User: This site mixes charged side chains with nonpolar ones across helices and loops. How can a small binder cover the greasy parts while giving the charges suitable partners?

The target is a UpxY family transcription antiterminator from Alistipes, possibly just one domain: MIDLPEKEHWYALRIFHNKIGTIKARIDRCGFQSYIPMRTVERITEGRLKHVAEPVIPSLLFIRTPREYVEAIRKDPASYASVYCFPGTSTPAEISDHEMEIFMFVTKVGSDRLETVDLALAKGDRIRVTAGIFKGAEGYIARVHNAKRLIVAIEGVAAIATTYIPKSYIEKISL

The starting minibinder has 70 residues: RRKPSKEEEEEFRRIGERAFRVAKETEKREGLTLEAIEDGVFEALKEFGVSEKDSAFVAMILFALLKADR

In silico complex, binder last:
Amino acid sequence: MIDLPEKEHWYALRIFHNKIGTIKARIDRCGFQSYIPMRTVERITEGRLKHVAEPVIPSLLFIRTPREYVEAIRKDPASYASVYCFPGTSTPAEISDHEMEIFMFVTKVGSDRLETVDLALAKGDRIRVTAGIFKGAEGYIARVHNAKRLIVAIEGVAAIATTYIPKSYIEKISL
Amino acid sequence: RRKPSKEEEEEFRRIGERAFRVAKETEKREGLTLEAIEDGVFEALKEFGVSEKDSAFVAMILFALLKADR
């Protein structure tokens, strides 16, 4: 029986056994939003230099679905999926639309400079970018490879460093 | 959101019955996976003009129902 539309939330999944592309294609086909942070890298194929997109984190997939759909994926052994949950529970952890939109914006705009970093770097004063191609983004600043870089993160899931951000382009956000 | 008319309720029932039958046939033919149920339900509900999201919702419910029946 078709019931009322369920509220959709962002969730994070780990997909194993190289099934991430298949699962994402299914989610997209179902009409839900999905996201894999991609970076552009240069590779030599058949003697030619090509720009190739690859996942920053091979197993990580974000989807925006009703919770029941995430539960169905988790219960389907053919999915080879693990769902990020609230600490100490089996309840799928909801990611706010605001946090997810910032994360997607930053990782799409900075796709040529993305690097996974320790979640611990997503600490300290939260900042907002006030100028440049990342204007409007929020996140953290941390030193990575001897340069201060913009860090965006989804709590408990992943932290990604982008590029150097001039100090004049950032302001602290009140706690 | 308004209450559906009697005609709309009957249409929903027919759609659900069609999807349930296809899901059962799919389970017998291919086994119980979310992907197989989704494929079957998408095909079965195209002719009723059911959106991809609504079809996915139906498939999700049927998968959970059939999984619990095992």

Model: It has to match shape and chemistry position by position. All structures and binding effects here come from computation, not experiment.

User: Take the binder mutation E35Q. E35, in helix 2, rests against target R26.

Model: Predicted binding is about unchanged, so the starting sequence remains the working design. The variant's placement is uncertain, leaving Q35's contacts unknown.

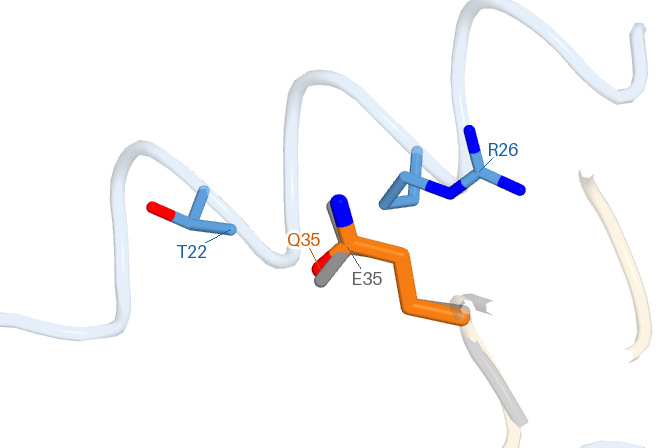
E35Q near target T22 and R26, with the old side chain gray, the new one orange and target residues blue. The close-ups each come from a single predicted structure, whose polar contacts are dashed; the text goes by what most predictions agree on, which may be fewer bonds.

User: What about E38K+F42Y, also in helix 2? E38 forms a salt bridge with target R26 and hydrogen-bonds to Y69; F42 lies against target R29 and C30.

Model: Predicted binding is weaker, with no reliable pose. Lysine might repel R26, but the tyrosine could also contribute.

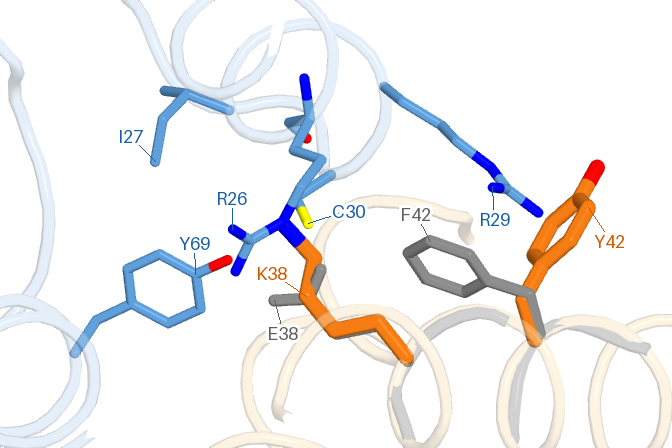
E38K+F42Y overlaid on the earlier pose, near target R26, R29, C30 and Y69.

User: And F42Y+M60K? M60, in helix 3, touches target E68 and Y69.

Model: This design comes out behind in the prediction, its position unresolved. Both mutations make nonpolar contacts more polar, and either could be responsible.

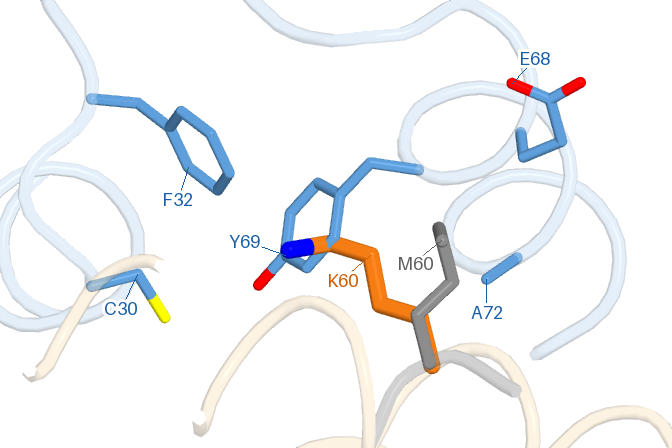
M60K overlaid on the earlier pose, near target E68 and Y69.

User: K53, in helix 3, pairs with target E8, touches F32 and shares a backbone hydrogen bond with C30. What does K53L do?

Model: Predicted affinity decreases. The geometry is doubtful, but leucine cannot form the salt bridge, a plausible cost.

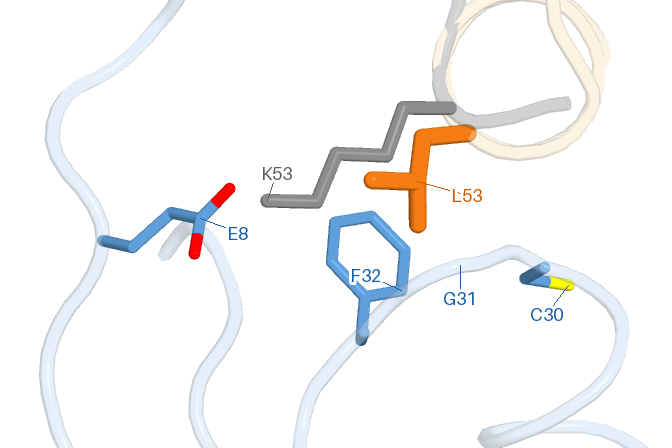
K53L overlaid on the earlier pose, near target E8, C30 and F32.

User: R1L+T33N changes two loop residues. R1 has no lasting contact, while T33 meets target A78.

Model: The pair is predicted to weaken binding. Without a trustworthy pose, the cause stays open.

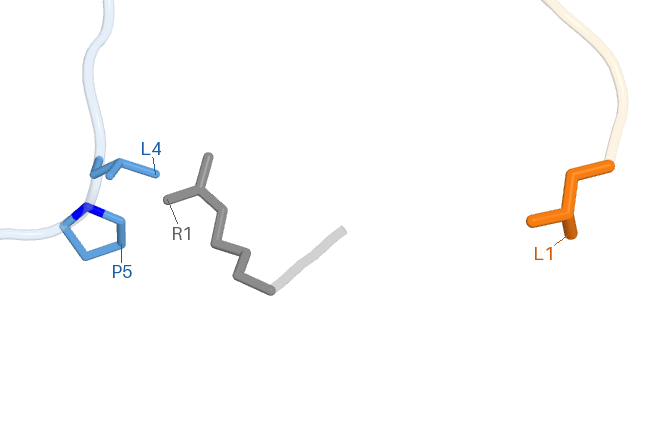
R1L overlaid on the earlier pose, near target L4 and P5.

User: What about F12N+R70Q, in helix 1 and at the C-terminus? Neither original residue consistently touches the target.

Model: Predicted binding is stronger, and this becomes the working design. N12 touches target M1 and hydrogen-bonds to its backbone, binder F63 gains target K75, and Q70 stays free. The hydrogen bond may help, though neither mutation is tested alone.

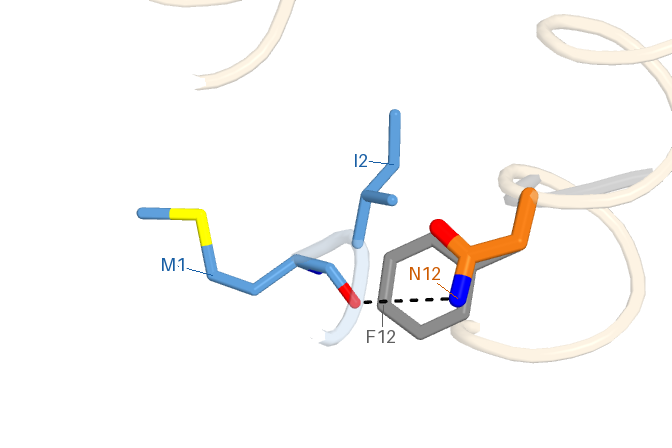
F12N beside target M1 and I2.

User: F63, in helix 3, now touches target A72, K75 and D76. How does F63Y fare?

Model: It is expected to be a weaker binder, and its placement is unreliable. Perhaps this spot cannot accommodate the added hydroxyl.

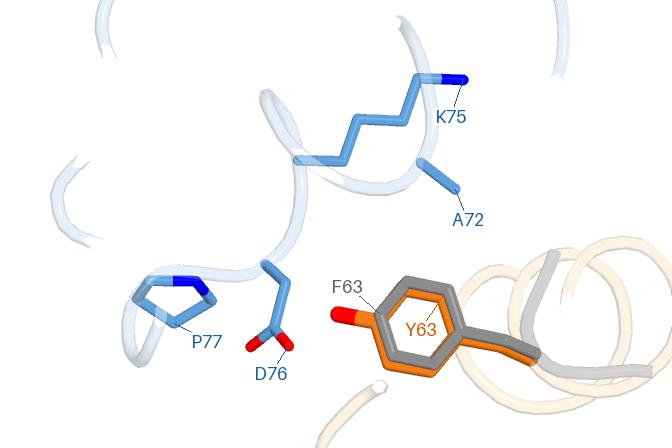
F63Y near target A72, K75 and D76.

User: And I61M+A64M, at two helix 3 positions without regular target contact?

Model: Predicted affinity increases greatly, and both mutations join the working design. M64 reaches target A72 and K75, while M61 makes no consistent contact. The longer side chain at 64 plausibly covers surface that alanine leaves exposed, though the two effects are not separated.

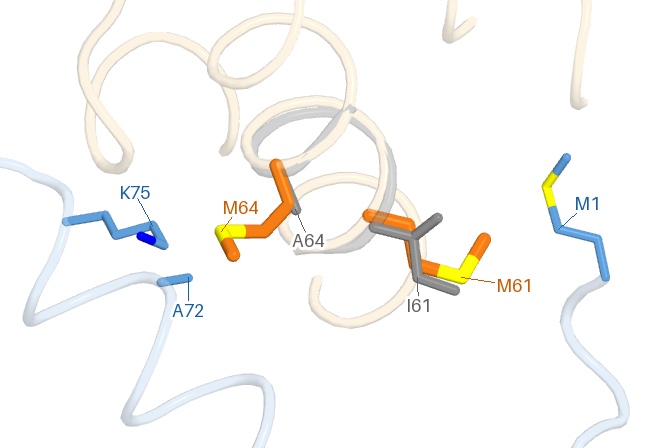
I61M+A64M with target M1, A72 and K75.

User: E52, in helix 3, only grazes target R29 and C30. What about E52D?

Model: Predicted binding holds level, so E52 stays. Aspartate keeps the charge and the same marginal contacts, which may explain why. Binder N12's hydrogen bond to target M1 reappears, suggesting it is intermittent.

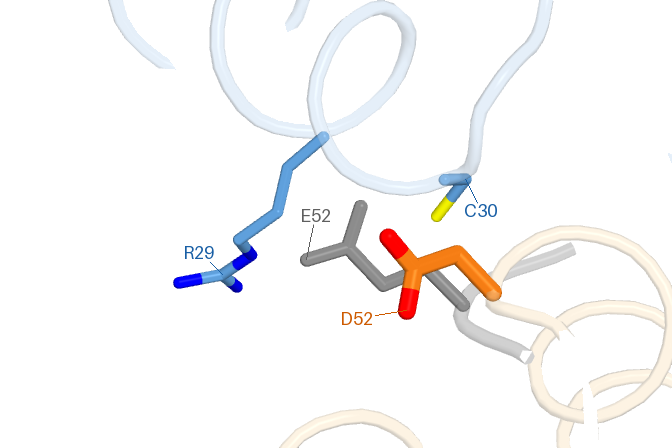
E52D beside target R29 and C30.

User: What if M60F puts a ring where methionine meets target E68 and Y69?

Model: It comes out behind in the prediction. F60 keeps both partners and adds target P66, while binder L34, M64 and K67 gain target Y69, E71 and K75, respectively. These contacts don't explain the decline; a rigid ring may fit less comfortably than methionine.

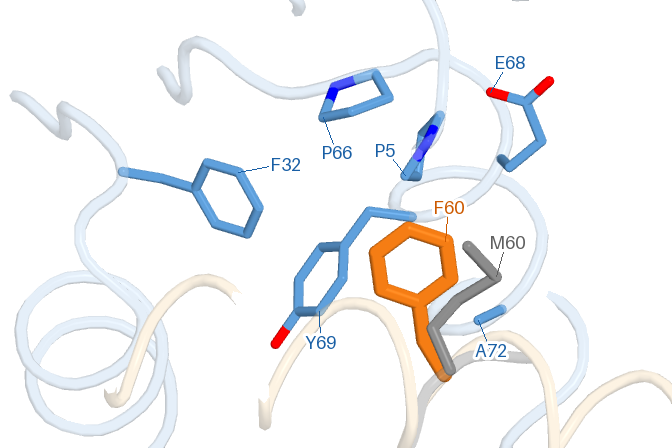
M60F among target P66, E68 and Y69.

User: Consider K53H+M61I. K53 pairs with target E8 and touches G31 and F32; M61 has no regular partner.

Model: Predicted affinity is similar, and neither mutation is kept. H53 lacks the salt bridge but touches F32 and hydrogen-bonds to the target C30 backbone, while I61 stays free. Binder E52 gains a salt bridge with target R29, and L34 meets target Y69, possibly compensating.

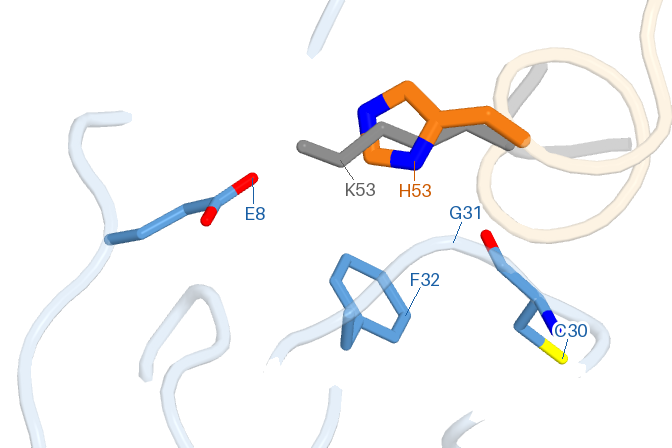
K53H near target E8, C30 and F32.

User: What does E52N do to the glancing contact with target R29 and C30?

Model: It is predicted to strengthen binding and enters the working design. N52 hydrogen-bonds to the R29 backbone and rests against C30, and binder L34 gains target Y69. The amide can donate a hydrogen bond to a backbone carbonyl, which the carboxylates of glutamate and aspartate cannot, a likely advantage.

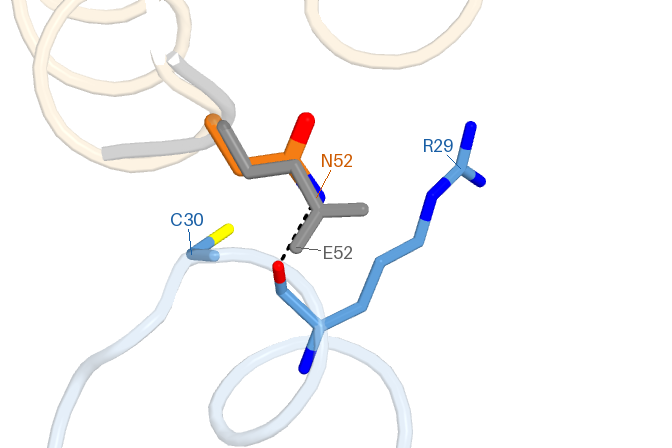
E52N beside target R29 and C30.

User: How does K53L fare in this background, where K53 contacts target E8, C30 and F32?

Model: Predicted binding is again weaker. L53 keeps the backbone hydrogen bond with C30 and the F32 contact, but loses the E8 salt bridge. Since histidine seems tolerated, the problem may be having no polar side-chain interaction at all.

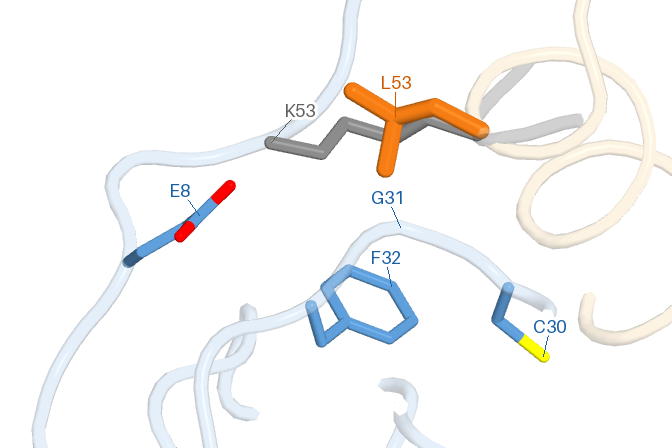
K53L near target E8, C30 and F32.

User: F57, in helix 3, just brushes target E6. What about F57L?

Model: This design comes out ahead in the prediction and becomes the working design. L57 nestles against target L4, F32 and P66. Binder D54 and V58 also gain target L4, and M60 gains target P5. The smaller leucine probably lets the target's N-terminal loop settle into a nonpolar cluster.

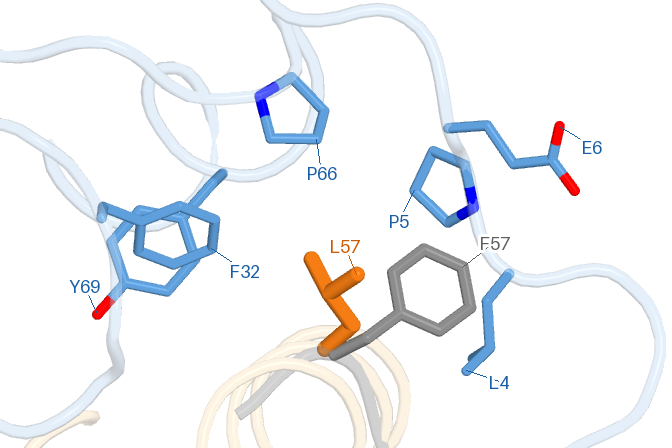
F57L among target L4, F32 and P66.

User: And L57Q, at that contact with target L4, F32 and P66?

Model: Predicted affinity decreases. Q57 keeps L4 and F32 but loses P66, although binder M61 gains target L4 and N12 bonds to target M1 again. A polar amide probably suits this greasy cluster poorly.

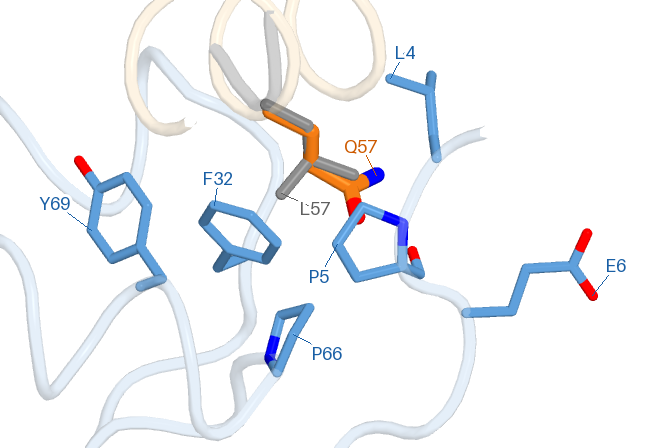
L57Q among target L4, F32 and P66.

User: What about V58A+F63T? V58, in helix 3, touches target L4; F63 covers target A72, K75 and D76.

Model: It is expected to be a far weaker binder, with no dependable pose. Both side chains shrink, so lost nonpolar contact is a likely cause, though their shares are unknown.

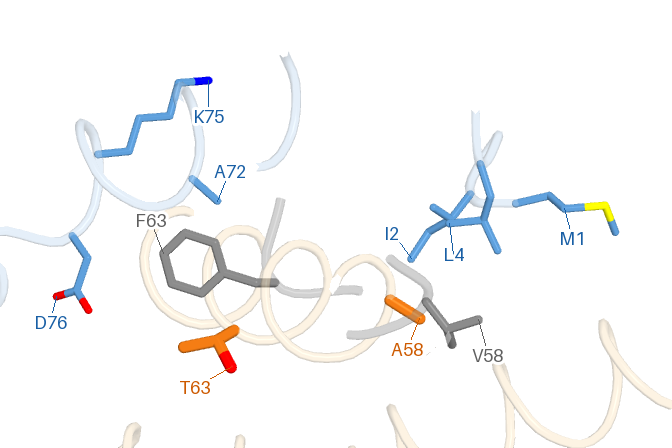
V58A+F63T near target L4, A72, K75 and D76.

User: And D54G+M60E, both in helix 3? D54 touches target L4, and M60 meets target P5, E68, Y69 and A72.

Model: Predicted binding is weaker. G54 and binder V58 lose L4, and E60 keeps its partners except P5, while binder I15 gains target I2. Glutamate may be repelled by E68, and glycine may loosen the helix.

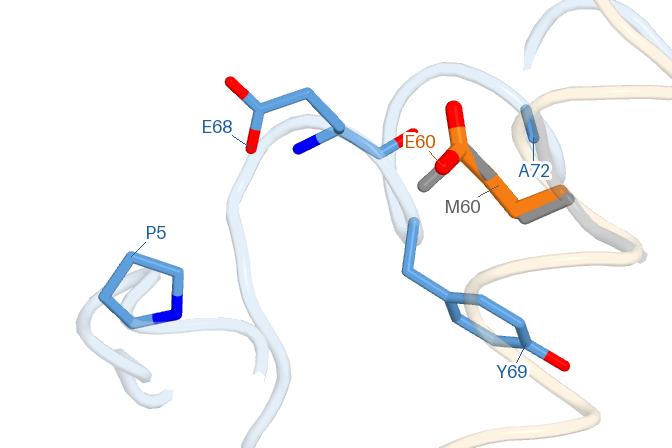
D54G+M60E, showing position 60 near target P5, E68, Y69 and A72.

User: Which design is best overall?

Model: The one carrying F12N+E52N+F57L+I61M+A64M+R70Q. Its predicted binding is far stronger than the start's, and its interface is confidently modelled, though it lacks the contact between binder N12 and target M1.

Its sequence is: RRKPSKEEEEENRRIGERAFRVAKETEKREGLTLEAIEDGVFEALKEFGVSNKDSALVAMMLFMLLKADQ

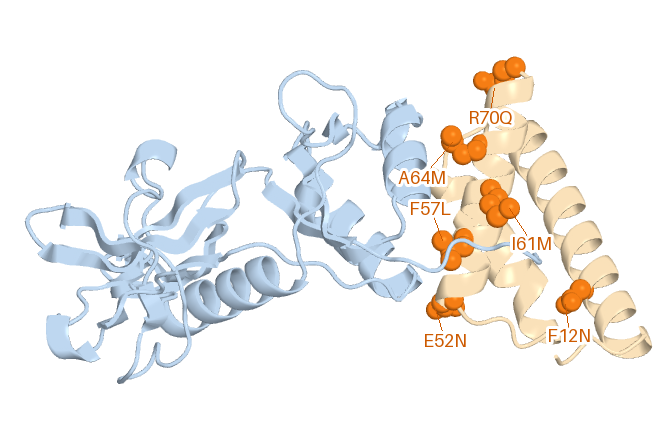
The final complex, with the target pale blue, the binder pale orange and the mutated side chains as orange spheres.

User: So what does this target want from a binder?

Model: The predictions favor a nonpolar face on helix 3: leucine at 57 against target L4, F32 and P66, flexible methionine at 60 against target E68 and Y69, and phenylalanine at 63, probably aided by methionine at 64, over target A72 and K75. Binder L34, F42 and V58 extend that surface, though none is tested alone.

Around it, they favor an amide at 52 for the target R29 backbone and a polar residue at 53, such as lysine facing target E8. Binder E38 and D39 pair with target R26 and R29 in the model.

They disfavor phenylalanine or glutamine at 57, phenylalanine at 60, tyrosine at 63 and leucine at 53. Charges at 60, lysine at 38, tyrosine at 42 and smaller residues at 58 and 63 also look unfavorable, but that evidence comes only from paired mutations.